Editing a minibinder against a PIN domain-containing protein

The target, a PIN domain-containing protein from a Flavobacteriales bacterium: MKLLLDTHVLLWFQAGDQALPKAAEQAIRSEANEAFVSMVSFWEIGLKHSIGKLPLRKPLDVFLSTITEAAFQILPLDIPHIVASSALPLHHRDPFDRMLIGQAKHEGMHLITVDAQFRAYDVPLIGL

The starting binder, 90 residues long: MKKLNEKEKEEAKEFLMKVFDNLLDGLIKNMNEEQLLKYLHIYFLAWEILKDRIEEGEEVNYDTLEEYFEKIDDEEFKEVFKKVIEKLKQ

In silico complex, binder last:
């Protein structure tokens, strides 16, 4: 399966945080799956860090490079992803999450998340 | 000074997302790929700032949005924003 991590799942996975459900961690680590991290998540992390909403123990560029050096595939943000996001029903209140949903729908990916609000969208989910 | 209660904060977030969903559509329709990436940065940053104002109990409405976005130093972005707001106000 092609898996797209939401930003919180990415942060928990990189930190080894036990808040990450075991089924989600196992799916990410499985060699049967292709785990993707979106450039949207890098953008969210960078913006939230810059306004003091996401403290990091290391410099931002160092933190982001640990993600790019991991076994993840990086999903760039493309025009079709943005178009798919703008066509979503208005259920979710976070444009970063809506962009990730648009990407997952367009690319045919399972979205890994613990946020129950994602159930409102027609996208396969792991982590609930 | 009046601060929003929890119900009013939720209503303000719903309003904000409605505006931002229409703003994203307006950006897609009026910007080339290079401009769109630049303006998405403005878009996401504005979301985080305005959402935080709502969480602190500040009112967010068409007037406060117009005030915020008028400070953006980009006339093409401001023109798209104005069109979106006019359409939403009818």
């Amino acid at each position: 399966m092609k898996l797209l991590l939401d930003t919180h799942v990415l942060l928990w996975f990189q930190a080894g945080d036990q808040a990450l459900p075991k089924a989600a961690e196992q799916a990410i680590r499985s060699e049967a799956n292709e785990a993707f991290v979106s450039m949207v998540s890098f953008w969210e992390i960078g913006l939230k860090h810059s306004i003091g909403k996401l403290p990091l123990r290391k410099p931002l560029d160092v933190f982001l490079s640990t993600i790019t050096e991991a076994a993840f595939q990086i999903l760039p943000l493309d025009i079709p992803h943005i178009v798919a996001s703008s066509a979503l029903p208005l259920h979710h209140r976070d444009p970063f999450d809506r962009m990730l949903i648009g990407q997952a729908k367009h690319e045919g990916m399972h979205l890994i998340t613990v946020d129950a609000q994602f159930r409102a969208y027609d996208v396969p989910l792991i982590g609930l | 000074m009046k601060k929003l209660n929890e119900k009013e904060k939720e209503e303000a977030k719903e309003f904000l997302m409605k505006v931002f969903d229409n703003l994203l559509d307006g950006l897609i329709k009026n910007m080339n790929e290079e401009q769109l990436l630049k303006y998405l940065h403005i878009y996401f940053l504005a979301w985080e700032i305005l959402k935080d104002r709502i969480e602190e109990g500040e009112e967010v409405n068409y007037d406060t949005l117009e005030e915020y976005f008028e400070k953006i130093d980009d006339e093409e972005f401001k023109e798209v924003f104005k069109k979106v707001i006019e359409k939403l106000k009818q």

The binder meets the site with two helices. Helix 1 runs along target I82, V83, S86 and L90, beside R93 and R98. Helix 2 covers the hydrophobic target residues W43, L47, P95 and F96, and reaches target K48 and K53. Every structure and every effect on binding described here is computed, not measured. Each step edits the running best, which at first is the starting binder.

1. Binder L37 only grazes target W43, while binder H41 packs against that ring and hydrogen-bonds to it. How does L37->Y/H41->I compare with the running best in affinity? Prediction: it matches closely, and the edits are set aside. Both new side chains rest on target W43, the tyrosine hydrogen-bonds to the backbone of target L77, and binder F44 reaches target M99. These gains may offset the lost histidine hydrogen bond.

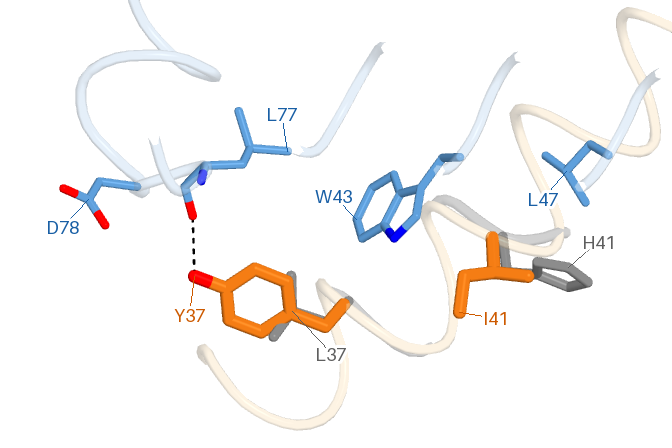
L37->Y/H41->I, with old side chains in gray, new ones in orange, and target W43, L47, L77 and D78 in blue. Here and below, any dashes link polar atoms that lie close in one sampled model; the text follows the consensus of the predictions, so the two can differ.

2. Binder F44 nestles among target W43, P95 and F96, and binder D52 forms a salt bridge with target K53. Is the effect of F44->E/D52->K on affinity positive, negative or null? Prediction: strongly negative. The variant cannot be placed reliably on the target. Burying a carboxylate among hydrophobic rings and facing lysine with lysine could both be costly.

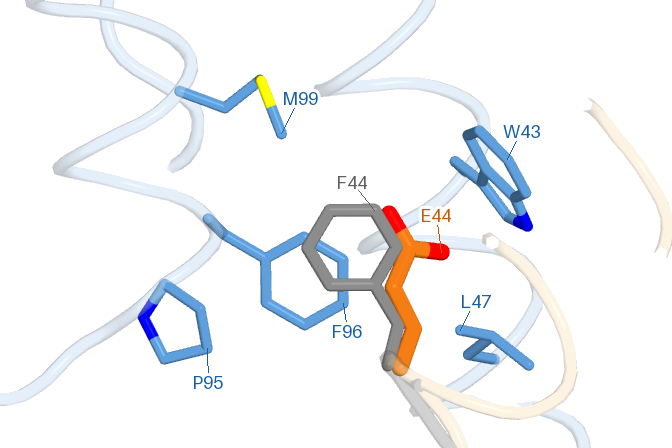
F44->E, overlaid on the earlier design's pose, near target W43, P95 and F96.

3. Binder M17 lies against target L90, R93 and R98, and binder L40 against target W43 and I82. Would M17->T/L40->F be a gain or a loss for binding? Prediction: a loss. No dependable pose emerges, so we have no new contacts to read. Threonine may be too short for its place, or phenylalanine too bulky.

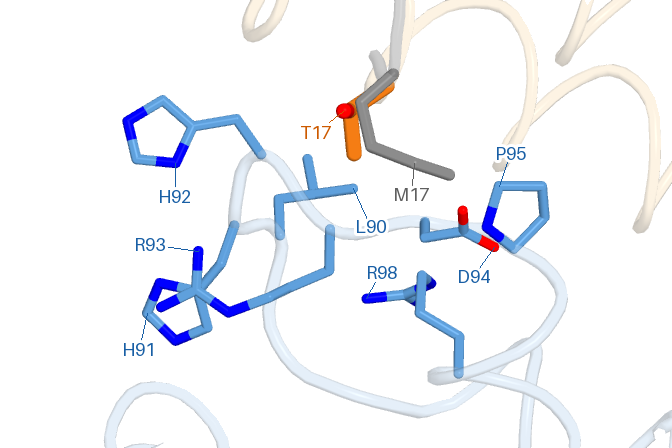
M17->T beside target L90, R93 and R98.

4. Binder E14 touches target R93 and forms a salt bridge with it, while binder K18 hardly reaches target L90. Is E14->F/K18->M bad news for binding? Prediction: no, it is good news, and this becomes the running best. Both new side chains settle on target L90. Covering that leucine with nonpolar groups seems worth more than the salt bridge, though we cannot divide the credit between the edits.

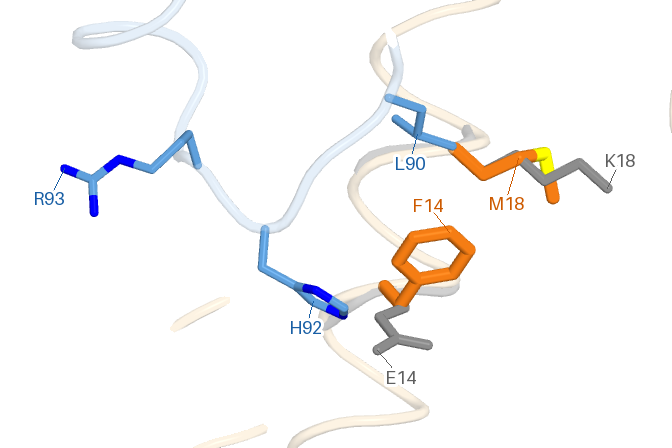
E14->F/K18->M beside target L90, H92 and R93.

5. Binder L37 now rests on target W43, and binder L45 on target L47. Does L37->V/L45->W make a better binder, a worse one or an equivalent? Prediction: a worse binder. Valine only brushes target W43, while tryptophan spans target L47 and I51. Binder L40 loses target W43, and binder E48 loses its salt bridge to target K53, so the changed bulk may shift helix 2.

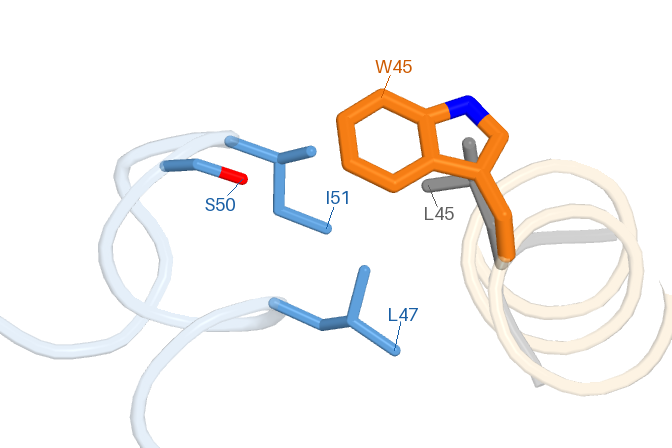
L45->W beside target L47, S50 and I51.

6. In the running best, binder H41 lightly touches target W43 and L47, and binder L45 leans on that same leucine. Is the binder worse after H41->F/L45->K? Prediction: yes, it binds far worse. Its position on the target becomes uncertain. A positive charge may be unwelcome on this hydrophobic patch near the target's lysines, or the phenyl ring may crowd it.

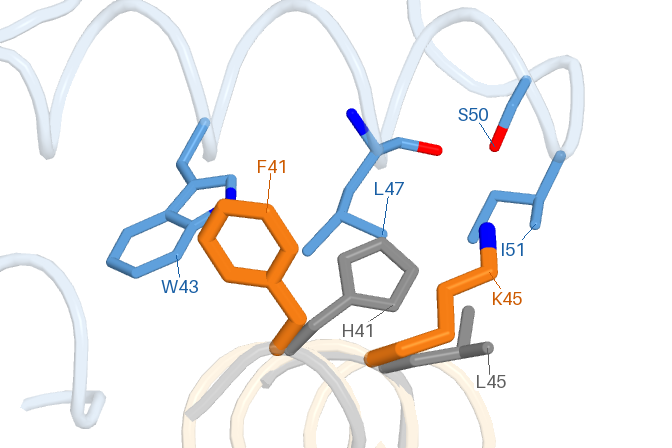
H41->F/L45->K, overlaid on the earlier design's pose, near target W43, L47 and I51.

7. Binder M17 contacts target L90, R93, P95 and R98, and binder W47 sits on target P95. How does M17->E/W47->Y compare with the running best? Prediction: it falls short. Glutamate touches target H92 and R93, tyrosine touches target D94 and P95, and the salt bridge from binder E48 to target K53 disappears. Losing methionine's nonpolar packing is a plausible cause, although the smaller aromatic ring may contribute.

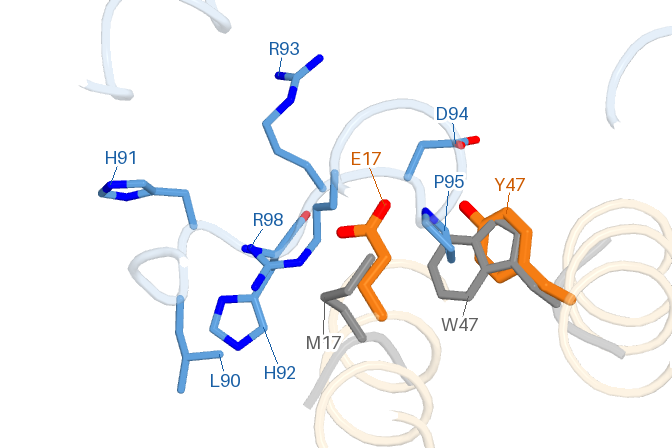
M17->E/W47->Y beside target L90, H92, R93, D94 and P95.

8. Binder M17 has those same neighbours, and binder D21 forms a salt bridge with target R98. Is the effect of M17->L/D21->G positive, negative or null? Prediction: negative. Leucine reaches only target L90 and H91, and glycine makes no lasting contact. A branched side chain may fit less well than flexible methionine, while glycine both removes the salt bridge and tends to weaken helices.

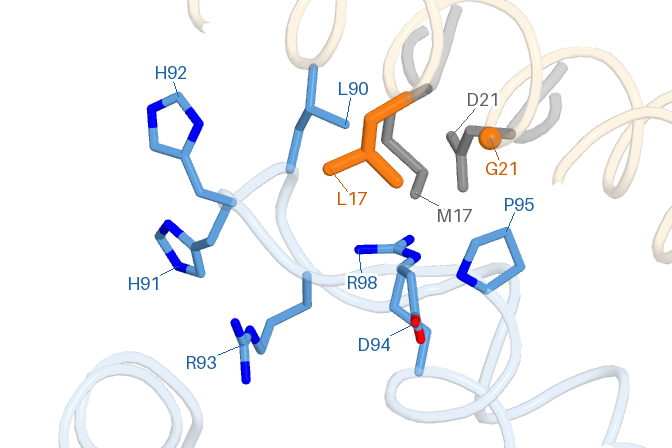
M17->L/D21->G beside target L90, H91 and R98.

9. Binder F14 covers target L90, and binder F44 still sits among target W43, P95 and F96. Would F14->M/F44->E be a gain or a loss? Prediction: a large loss. No trustworthy bound arrangement appears. Step 2 shares both the glutamate and the result, which suggests that the ring at binder position 44 matters, although neither step changes it alone.

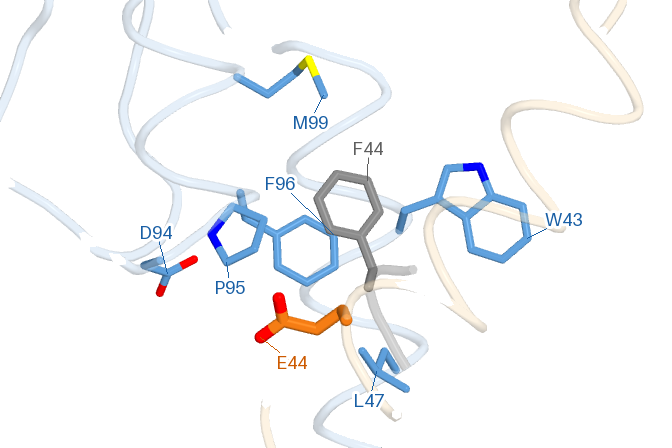
F44->E beside target W43, P95, F96 and M99.

10. Binder F14 touches target L90; binder E48 lies along target K48, I51 and F96 and pairs with the charge of target K53. Is F14->E/E48->Y bad news for binding? Prediction: yes, very bad news. The new glutamate touches target H92 instead of L90. Tyrosine keeps the packing and hydrogen-bonds to target E44, but cannot form the salt bridge. Uncovering the leucine and losing the charge pair probably both count.

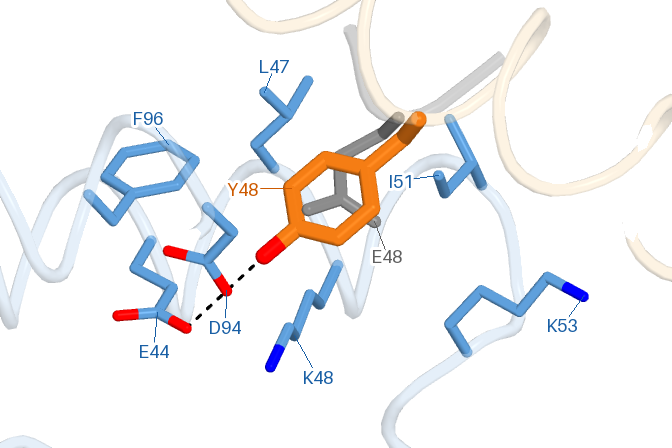
E48->Y beside target E44, K48, I51, K53 and F96.

11. Binder L36 meets target I82, and binder D52 holds target K53 through packing and a salt bridge. Does L36->F/D52->Y give a better, worse or equivalent binder? Prediction: a worse binder. Phenylalanine spreads over target L77, D78, I79 and I82, and tyrosine still touches target K53. That lysine, however, loses its salt bridges to binder positions 48 and 52, which may outweigh the wider packing.

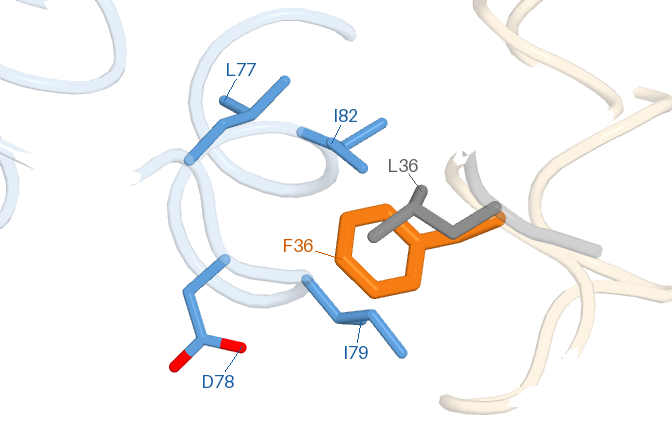
L36->F beside target L77, D78, I79 and I82.

12. Binder I28 rests on target I82 and V83, and binder L37 on target W43. Is the binder worse after I28->S/L37->V? Prediction: no, it binds about the same, and the running best stays. Serine just skims target I82 and V83, valine keeps target W43, and binder L24 gains target M99. Since valine is tolerated here, tryptophan becomes the likelier culprit in step 5.

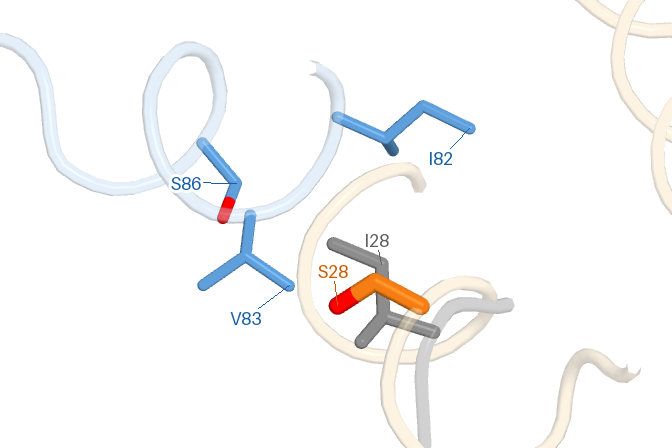
I28->S beside target I82, V83 and S86.

13. Binder D21 has its salt bridge to target R98, and binder E33 lies against target I79. How does D21->N/E33->K compare with the running best? Prediction: it outperforms it by a wide margin and takes its place. Asparagine hydrogen-bonds to target R98 and the backbone of target S86, and packs against target S86 and L90. Lysine keeps target I79 and adds a salt bridge to target D78. An amide can donate a hydrogen bond where a carboxylate cannot, and the charge reversal suits an acidic neighbour; either or both may explain the gain.

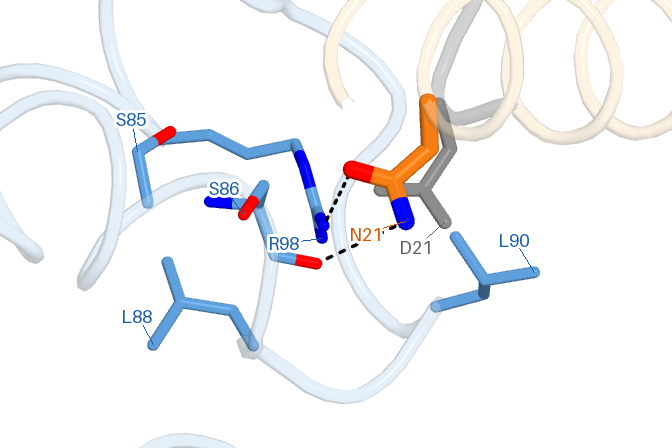
D21->N beside target S86, L90 and R98.

14. Binder D25 has no persistent partner on the target, and binder L37 only grazes target W43 and L77. Is the effect of D25->K/L37->F positive, negative or null? Prediction: positive, and both edits are carried forward. Lysine lies against target S86 and phenylalanine against target W43, although binder M17 lets go of target P95. The larger side chains probably fill space that was loosely occupied.

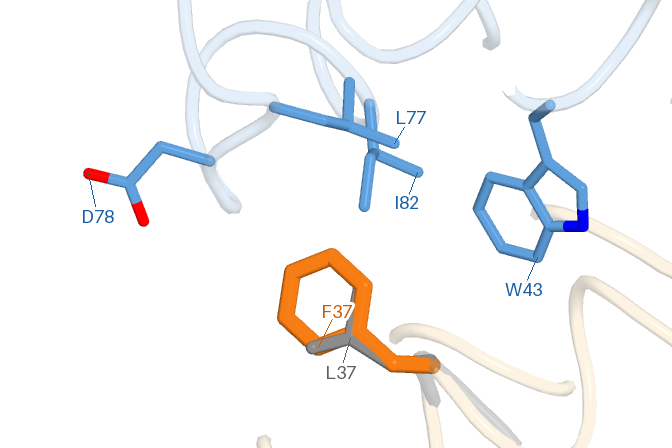
L37->F beside target W43, L77 and I82.

15. Binder H41 packs against target W43 and hydrogen-bonds to it, while binder K51 sits near the like charges of target K48 and K53. Would H41->I/K51->W be a gain or a loss? Prediction: a loss. Isoleucine keeps the packing without the hydrogen bond, tryptophan reaches target R93, and binder L45 leaves target L47. The missing bond may matter, but step 1 tolerates the same isoleucine alongside a tyrosine, so the cause remains open.

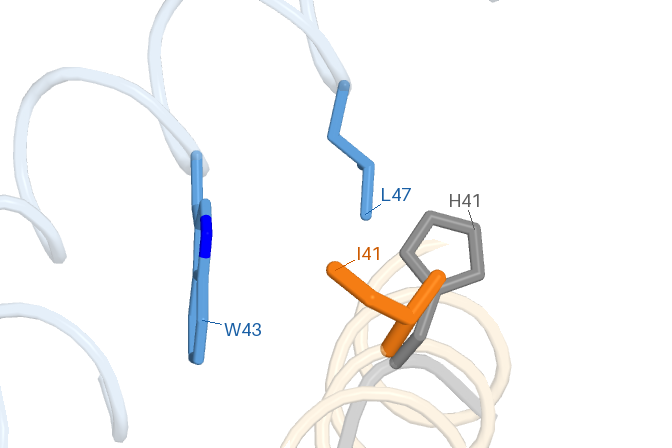
H41->I beside target W43 and L47.

16. Binder I28 contacts target I82 and V83, and binder L45 contacts target L47. Is I28->L/L45->Q bad news for binding? Prediction: neither good nor bad, so the edits are not kept. Both new side chains retain the old partners. These positions seem able to accept uncharged replacements of similar size.

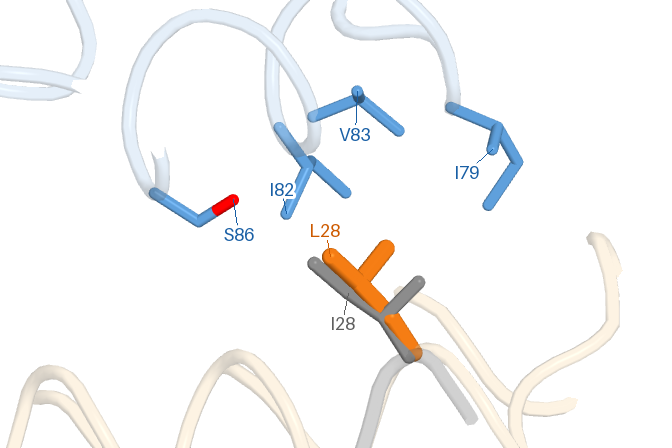
I28->L beside target I79, I82, V83 and S86.

17. Binder K33 forms a salt bridge with target D78 and touches target I79. Binder E48 forms one with target K53 and stretches along target L47, K48, I51 and F96. Does K33->N/E48->D give a better, worse or equivalent binder? Prediction: a worse binder. Asparagine keeps only target I79, and aspartate only target K53, with that salt bridge intact. The lost charge pair at binder position 33 and the shorter reach at 48 are both plausible costs.

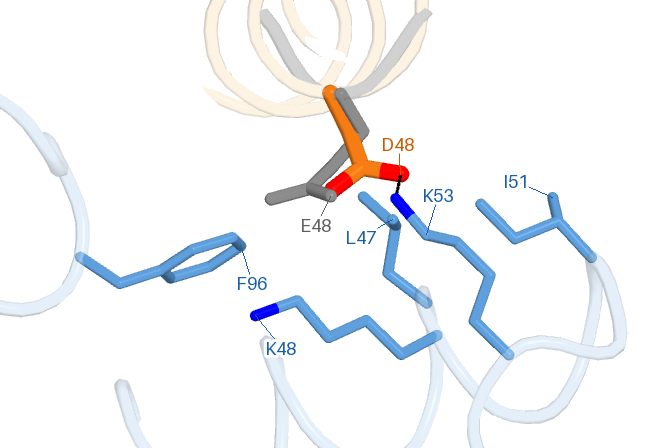
E48->D beside target L47, K48, I51, K53 and F96.

The best design overall comes from step 14 and carries E14->F/K18->M/D21->N/D25->K/E33->K/L37->F. It is predicted to bind far better than the starting binder, and its interface is modelled with confidence.

Its sequence: MKKLNEKEKEEAKFFLMMVFNNLLKGLIKNMNKEQLFKYLHIYFLAWEILKDRIEEGEEVNYDTLEEYFEKIDDEEFKEVFKKVIEKLKQ

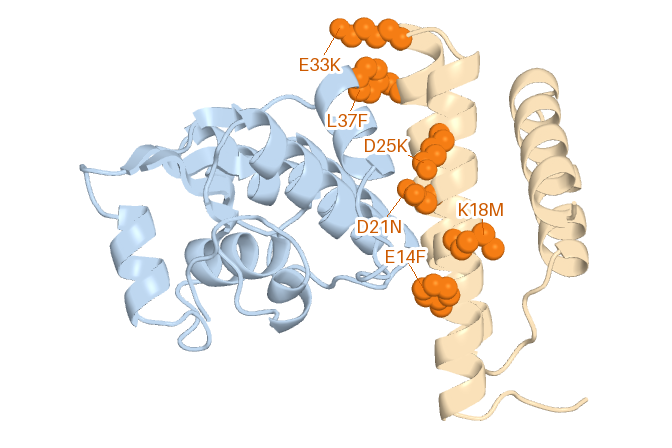
The whole final complex, with the target in pale blue, the binder in pale orange, and side chains that differ from the start as orange spheres.

What, then, does this target want from a binder? The edits come in pairs, so each position's role is an inference. On helix 1, the predictions favor nonpolar F14, M17 and M18 around target L90, an amide at position 21 linking target S86 and R98, and K25 reaching target S86. On helix 2, they favor aromatic F44 among target W43, P95 and F96, with binder F37 and H41 also against that tryptophan. They favor complementary charges on either side: binder K33 facing target D78, and binder E48 and D52 facing target K53, with the longer acid at 48 adding packing.

Binder position 28 appears forgiving, and position 45 accepts glutamine, though variants with tryptophan or lysine there fare worse. The predictions argue against placing a carboxylate at binder position 44, replacing binder M17 with threonine, glutamate or leucine, and giving up the acids that face target K53, even when the variant gains contacts elsewhere.